The target was a Clostridium HNH endonuclease, possibly a single domain of it: MEQCKVCGKNLDIKVHDIIKRNQCSVMSQAPINKVCLCSKHSRYALDVRSKLYLQKKLFKLFSKKYYHKDEIEQLLRIDREDVDNLVRNLNWKKEGYENMEIIKTCMGGILYAK

The starting antibody Fv, numbered sequentially along each chain, was: VH: DVQLQESGPSLVKPSQTLSLTCSVTGDSITSGSWSWIRKFPGNRLEYMGFVKSSGNTYYNPSLKSRISITRDTSKNQYYLDLNSVTTEDTATYYCANLSRGYWGQGTLVTVSA VL: DIVLTQSPATLSVTPGNSVSLSCRASQSIRTSLHWYQQKSHESPRLLIKYANKLESGIPSRFSGSGSGTDFTLSINSVETEDFGMYFCQQDNSYPRTFGGGTKLEIK

Folding the sequences together gives this model.
């Protein structure tokens, strides 16, 4: 049952992206980037609170220091082509891509302060 | 349990279209990237292309306009069409999802007059 | 296209000895290099992903190393079941490409 993230009601629910396509196009494909909001609370998707909420989930999801592309694909539930786009400009190591660089890129290039 | 199974003719005449079906069970083709790969006599492997979750395709430039990969999501099947085949297209054809580690058993297709 | 050059083309070995197989990329593929084994009449079997990550169910006598352009598959104490073809494969760039293979055969 789809419920508004802010008020918990289930009327007039629409799905919104927290990180917009112009901030990180890959995140438009990622389920973790979606939030259900009623019409009354649609502005939450623009609010810094939604960014902090997503960022917290990403830190929990990417708790390991390094990830290879197949792990990123599975965790974000996106196609490999989107993973290739996400990591295209990231520094790499033998262990993979650093979690903080992945999270920062998912957040549109910045990390949000509380 | 995920299974990929190729089906189609084992013999195709030159200049005809080679058409193969991959039947997928245990996973949905509406998610992920679903590929065709072939192995030539002499053990050379070639990645032919894929169809991804959006329905968009990628084709190896070596195959140019000869290749078409399509799908029928209601049947959970995806397809290879390779036009204007020659004897050089004789190979074992595999359907695969490499990122998820799925391979079909492969089917040998011989192109011969 | 990224060319993967495998050497040697054929490697003859007595069971119990150790071997190393080389895969060299024509340009950096970072760590996006994967190793497959293919025995006669079978589908390719993934052994190692991302240069050095052993797949579940693959014996620990298999290991991998390298990054950038130079990669190695090592088999410590070859067993009779290990004979067959070995391919490297890259997915750093499209089209994805395979190496020409190394045939591991009994001496």
């Amino acid at each position: 049952m789809e419920q508004c993230k802010v008020c918990g009601k289930n009327l007039d629910i629409k799905v919104h992206d927290i990180i917009k396509r112009n901030q990180c196009s890959v995140m438009s494909q990622a389920p973790i980037n979606k939030v259900c909001l009623c019409s009354k609370h649609s502005r939450y998707a623009l609010d810094v609170r939604s960014k902090l909420y997503l960022q917290k989930k990403l830190f929990k999801l990417f708790s390991k220091k390094y990830y290879h592309k197949d792990e990123i694909e599975q965790l974000l539930r996106i196609d490999r082509e989107d993973v290739d786009n996400l990591v295209r400009n990231l520094n790499w190591k033998k262990e993979g891509y650093e979690n903080m660089e992945i999270i920062k890129t998912c957040m549109g290039g910045i990390l949000y302060a509380k | 349990d995920v299974q990929l199974q190729e089906s189609g003719p084992s013999l195709v005449k030159p200049s005809q279209t080679l058409s193969l079906t991959c039947s997928v069970t245990g996973d949905s083709i509406t998610s992920g990237s679903w590929s065709w790969i072939r192995k030539f006599p002499g053990n050379r492997l070639e990645y032919m292309g894929f169809v991804k979750s959006s329905g968009n395709t990628y084709y190896n430039p070596s195959l140019k306009s000869r290749i078409s990969i399509t799908r029928d999501t209601s049947k959970n099947q995806y397809y290879l069409d390779l036009n204007s085949v020659t004897t050089e297209d004789t190979a074992t054809y595999y359907c695969a999802n490499l990122s998820r580690g799925y391979w079909g058993q492969g089917t040998l297709v011989t192109v011969s007059a | 296209d990224i060319v993967l050059t495998q050497s040697p083309a054929t490697l003859s070995v007595t069971p119990g000895n150790s071997v190393s197989l080389s895969c060299r990329a024509s340009q950096s593929i970072r760590t996006s290099l994967h190793w497959y084994q293919q025995k006669s009449h079978e589908s390719p079997r993934l052994l190692i992903k991302y240069a050095n990550k052993l797949e579940s169910g693959i014996p620990s006598r298999f290991s991998g190393s390298g990054s950038g352009t130079d990669f190695t598959l090592s088999i410590n104490s070859v067993e009779t079941e290990d004979f067959g073809m070995y391919f490297c494969q890259q997915d750093n760039s499209y089209p994805r490409t395979f190496g020409g293979g190394t045939k591991l055969e009994i001496k």

All structures and binding outcomes described here were computed rather than measured.

Round 1 combined heavy K52G with light R30K, and in their presence predicted binding was greatly diminished. Light R30, in CDR-L1, had hydrogen-bonded to target Y97 and the backbone of target V87 and R88 while resting against target W92. Heavy K52, in CDR-H2, had only grazed target D79 and E81. The variant could not be placed reliably, so disruption of the arginine network was only a possible cause. The starting sequence remained the working design.

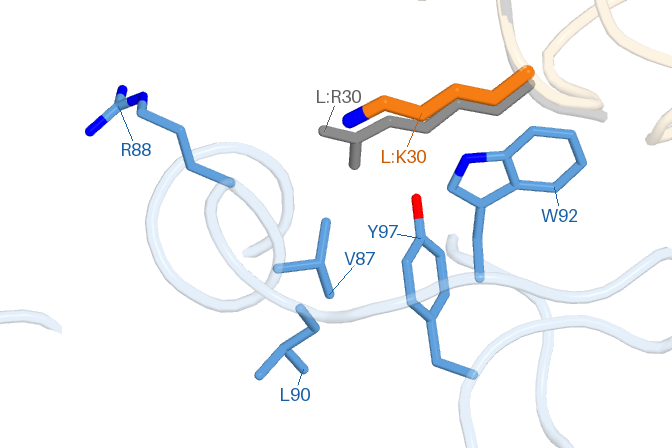
Light R30K is overlaid on the earlier pose near target V87, R88, W92 and Y97, with the old side chain gray, the new one orange and target residues blue. Dashes in these pictures mark polar contacts in a single prediction; a bond that most other predictions lack is treated as absent in the text.

In round 2, the variant carrying heavy K52N and light Y50Q was predicted to lose much of its affinity. Light Y50, in CDR-L2, had lain across target H68, K69 and D70 and hydrogen-bonded to the backbone of the last. Losing the ring may have mattered, but no dependable binding pose emerged and the two effects could not be separated. Neither mutation was kept.

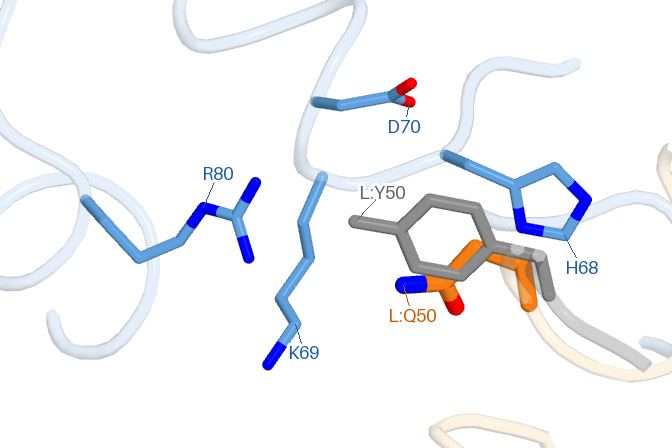
Light Y50Q is overlaid on the earlier pose beside target H68, K69, D70 and R80.

Round 3 introduced light S32D, and the modelled interface was likely better than that of the working design. This CDR-L1 serine had hydrogen-bonded to target K69, whereas aspartate sat against the lysine and formed a salt bridge. Giving the positive side chain a charged partner probably explained the gain, and the mutation was carried forward.

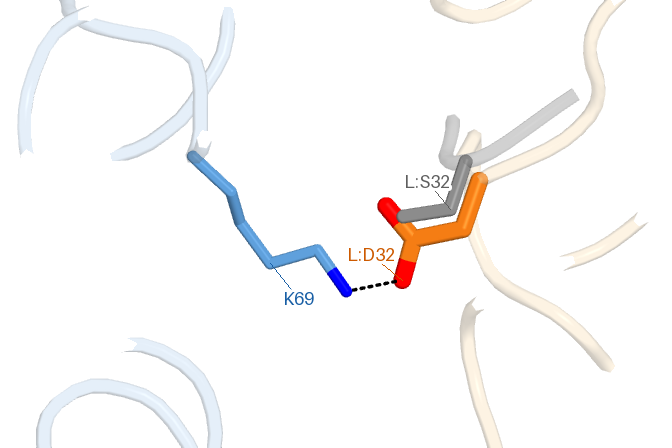
Light S32D is shown with target K69.

For heavy S99K with light D91E, in round 4, the prediction was a probable loss in affinity. In CDR-H3, lysine replaced a hydrogen bond to target E73 with a salt bridge. In CDR-L3, glutamate retained the salt bridge to target R80 but lost the one to target K69. Heavy G32, S33 and F50 also lost contacts with target D79 and E81, suggesting that one or both longer side chains displaced the heavy chain. Both mutations were dropped.

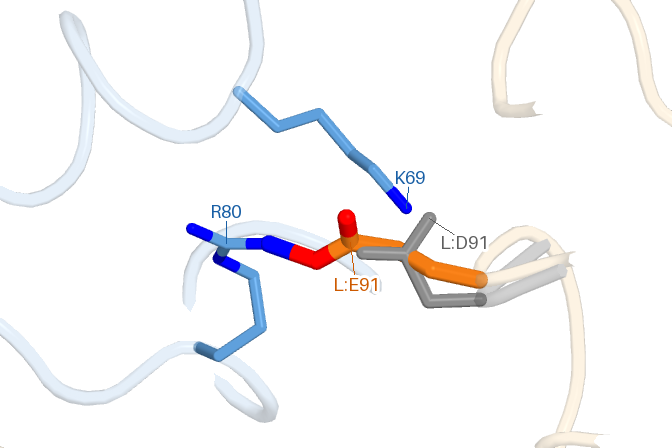
Light D91E is shown with target K69 and R80.

Taken on its own in round 5, light D91Y was predicted to disfavor binding strongly and was discarded. The aspartate had formed salt bridges with target K69 and R80, as well as a backbone hydrogen bond to the lysine. The variant had no reliable pose, but a bulky, neutral ring plausibly suited this basic site poorly.

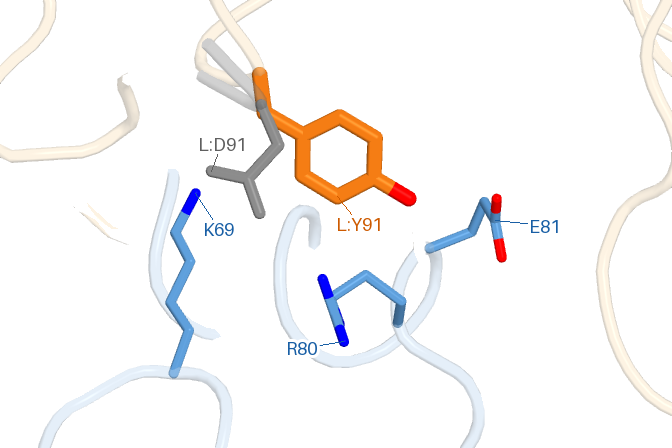
Light D91Y is shown with target K69, R80 and E81.

In the presence of light N92L, tested in round 6, predicted binding was enhanced. The CDR-L3 asparagine had only brushed target K69, and leucine made similarly marginal contact with target K69 and D84. Neighboring light D91 lost its salt bridge to target K69. The contacts did not explain the improvement, but the mutation entered the working design.

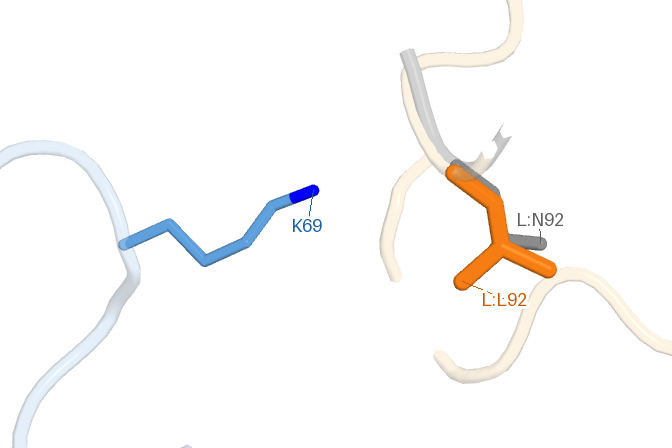
Light N92L is shown with target K69.

The light Y50D variant of round 7 was expected to lose affinity and was not retained. Tyrosine had covered target H68, K69 and D70, with hydrogen bonds to target R80 and the D70 backbone. Aspartate kept only the contact with target H68 and placed a negative charge near target D70. Repulsion and lost contacts probably outweighed gains elsewhere, including a salt bridge from heavy K52 to target D82.

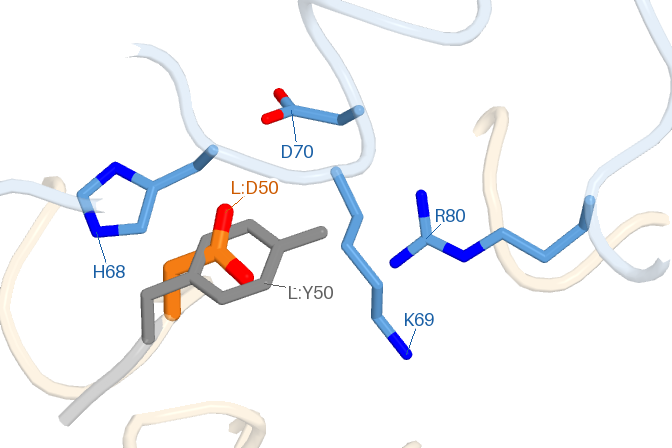
Light Y50D is shown with target H68, K69, D70 and R80.

Round 8 paired heavy S99N with light Y94L, giving a computed interface about equal to that of the working design. Asparagine stayed against target R80 but lost the hydrogen bond to target E73, while leucine in CDR-L3 gave up the tyrosine's hydrogen bond and packing with target E81. These contacts therefore seemed dispensable, and the working design was unchanged.

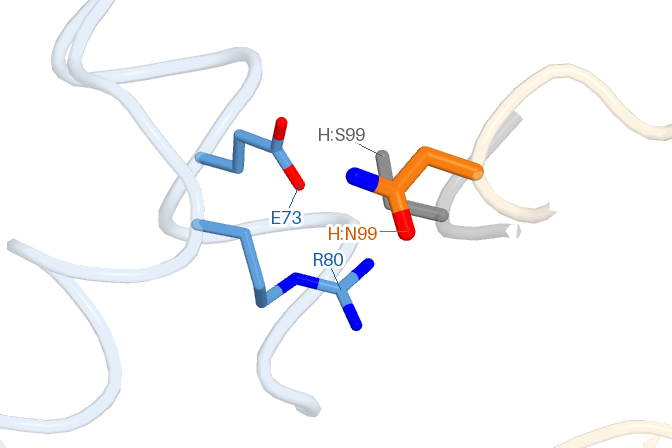
Heavy S99N is shown with target E73 and R80.

The prediction for light T31E, in round 9, was a large loss in affinity. The CDR-L1 threonine had rested on target W92 and K94, whereas glutamate lay against target H68 and W92. Hydrogen bonds from light R30 to the target V87 backbone and from light Y50 to target R80 disappeared. The longer, charged side chain may have unsettled its neighbors, and it was rejected.

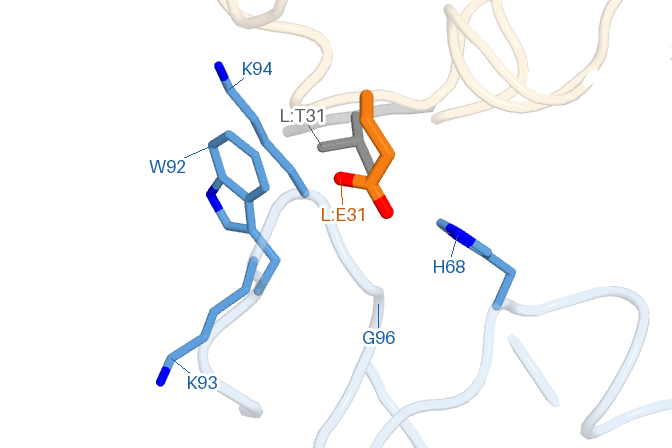
Light T31E is shown with target H68, W92, K93 and K94.

By itself, light Y94F appeared neutral for predicted binding in round 10 and was not adopted. Removing the hydroxyl eliminated the hydrogen bond to target E81, and the remaining ring made no persistent contact. As in round 8, this interaction seemed to contribute little, perhaps because water could satisfy the glutamate equally well.

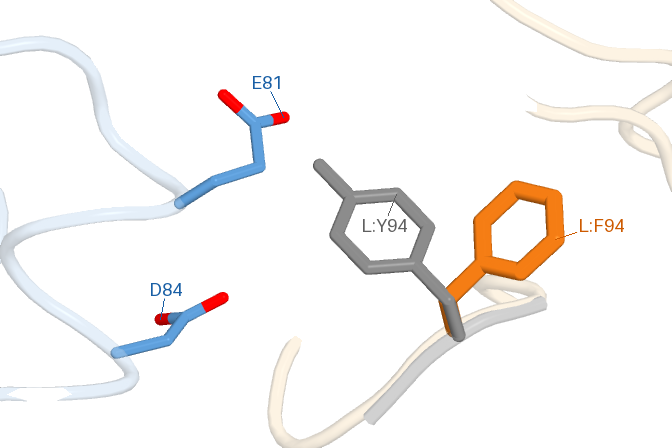
Light Y94F is shown with target E81 and D84.

With heavy S31G and heavy K52R present in round 11, modelled binding was enhanced. Lysine had simply leaned on target D79, while arginine kept that contact and formed salt bridges with target D79 and D82. Glycine, in CDR-H1, skimmed target D79 where serine had made no lasting contact, and heavy S53 regained a backbone hydrogen bond to that aspartate. The broad guanidinium group plausibly suited the paired acids, although neither mutation was tested alone. Both were carried forward.

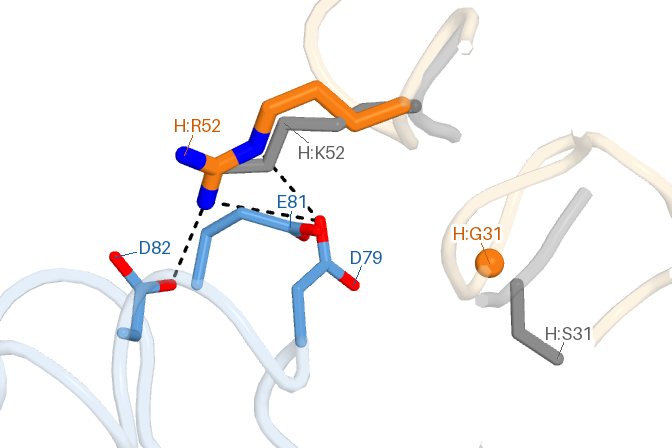
Heavy K52R and S31G are shown with target D79, E81 and D82.

In round 12, the variant with heavy S99G and light T31Y was predicted to lose affinity. Glycine abandoned the serine's contacts with target E73 and R80. Tyrosine spread across target W92, K93 and K94, and light N52 reached target K94, but light framework residue S67 lost contact with target W92. Either the missing serine or the added bulk could have been responsible, and the pair was set aside.

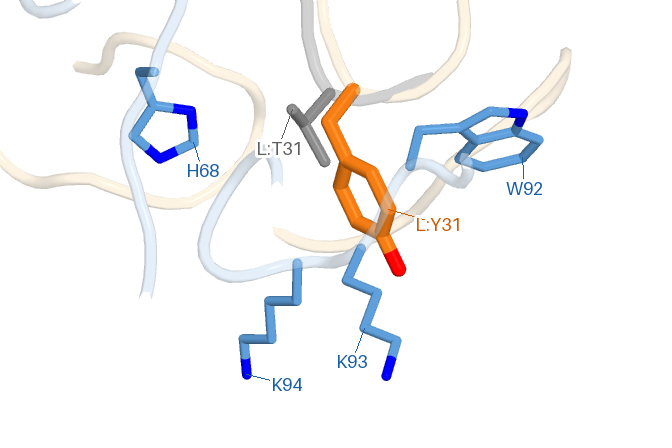
Light T31Y is shown with target H68, W92, K93 and K94.

Round 13 tested heavy S33R, whose predicted interface was far worse than that of the working design. The CDR-H1 serine had hydrogen-bonded to target E81. Arginine formed a salt bridge with target E73 but pressed against the like-charged target R80. Heavy R52 switched a salt bridge from target D82 to E81, and heavy G32 and S53 lost backbone hydrogen bonds to target D79. Repulsion and crowding probably cost more than the new pairing returned, and serine was retained.

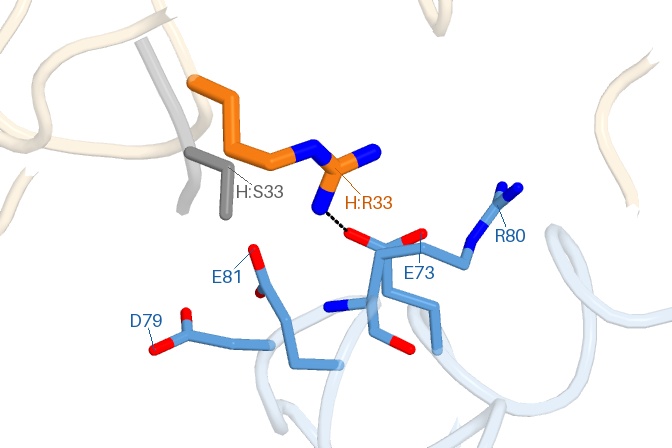
Heavy S33R is shown with target E73, D79, R80 and E81.

For heavy R52P with light T31I, in round 14, the computation pointed to a loss in affinity. Proline still touched target D79 but could not form the salt bridges to target D79 and D82, and heavy G32, S33 and F50 lost their hold on target D79 and E81. Isoleucine preserved the packing against target W92 and K94. Proline was thus the likelier cause, though it was not isolated, and neither mutation was kept.

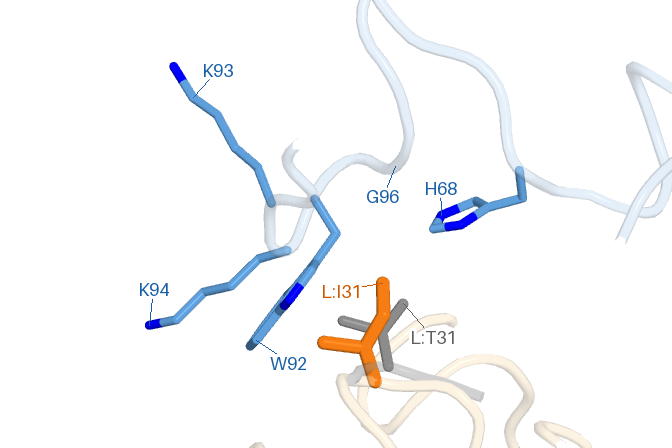
Light T31I is shown with target H68, W92, K93 and K94.

Taken alone in round 15, heavy G101Y was predicted to favor binding. This CDR-H3 glycine had made no stable contact, whereas tyrosine lay against target D70 and hydrogen-bonded to it. Heavy S99 gained a backbone hydrogen bond to target R80, while light framework residue K49 lost its packing with target D70 but kept its salt bridge. Recruiting an unused position probably accounted for the gain, and the mutation joined the working design.

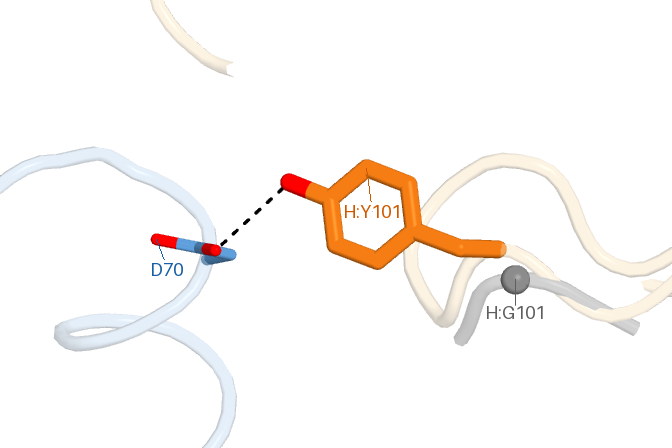
Heavy G101Y is shown with target D70.

In the presence of light R30H, in round 16, predicted binding was diminished. Histidine remained against target W92 but made none of the hydrogen bonds to target Y97 or the backbone of target V87 and R88. The site apparently needed the reach and multiple donors of arginine, which stayed in place.

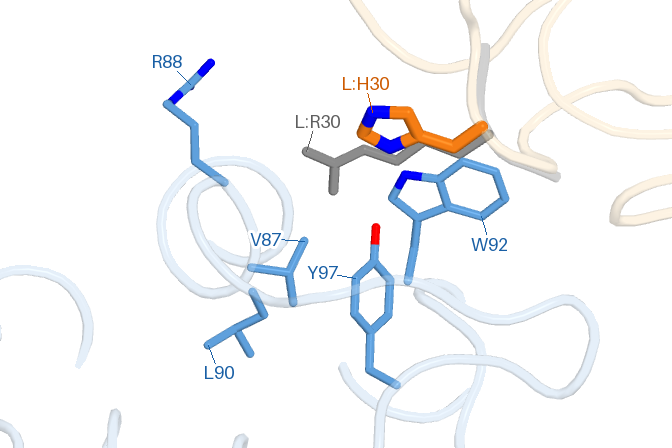
Light R30H is shown with target V87, R88, W92 and Y97.

The round 17 variant, light Y50N with light K53H, was expected to keep roughly the affinity of the working design. Both CDR-L2 positions still contacted target H68. Asparagine lost the ring's wider packing and its hydrogen bond to target R80, but hydrogen-bonded to target D70. A neutral donor may have suited this acidic neighbor better than aspartate had, although compensation by the histidine could not be excluded. The pair was not adopted.

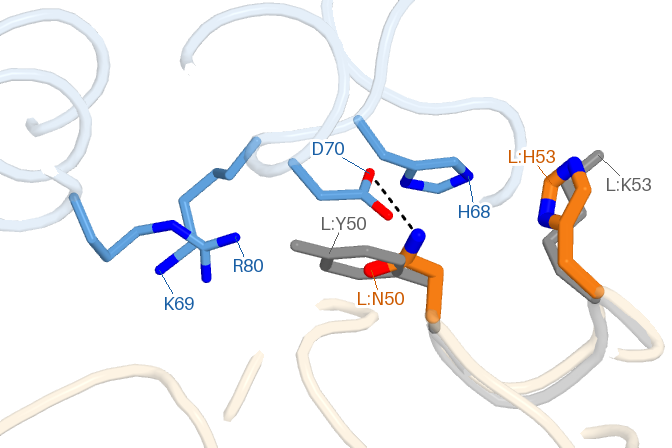
Light Y50N and K53H are shown with target H68, K69, D70 and R80.

The best design carried heavy S31G, K52R and G101Y with light S32D and N92L. Its interface was modelled with confidence, and it was predicted to bind far better than the starting antibody.

Its sequence was: VH: DVQLQESGPSLVKPSQTLSLTCSVTGDSITGGSWSWIRKFPGNRLEYMGFVRSSGNTYYNPSLKSRISITRDTSKNQYYLDLNSVTTEDTATYYCANLSRYYWGQGTLVTVSA VL: DIVLTQSPATLSVTPGNSVSLSCRASQSIRTDLHWYQQKSHESPRLLIKYANKLESGIPSRFSGSGSGTDFTLSINSVETEDFGMYFCQQDLSYPRTFGGGTKLEIK

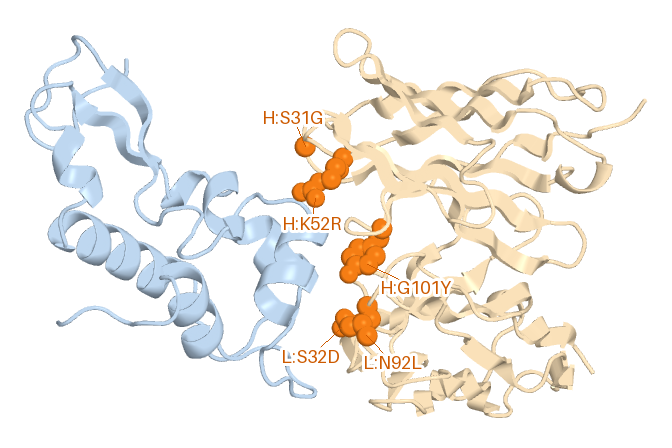
The whole final complex is shown with the target pale blue, the binder pale orange and side chains that differ from the start as orange spheres.

Overall, the predictions favored matching the target's charges patch by patch. Target D79 and D82 were best served by arginine at heavy 52, introduced together with glycine at heavy 31, while small heavy G32, S33 and S53 supplied hydrogen bonds to target D79 and E81. The basic target residues K69 and R80 favored aspartates at light 32 and 91. Target D70 suited tyrosines at heavy 101 and light 50 alongside light K49, though asparagine at light 50 was tolerated with light K53H. Around target W92, the preference was for arginine at light 30 and compact threonine at light 31. Leucine at light 92 helped for unclear reasons, light 94 was permissive, and no variant replacing heavy S99 did better.

The predictions disfavored like charges near target D70 or R80, glutamate at light 31, tyrosine at light 91 and a shorter side chain at light 30. They also argued against adding a salt bridge at the expense of the hydrogen bonds around target D79.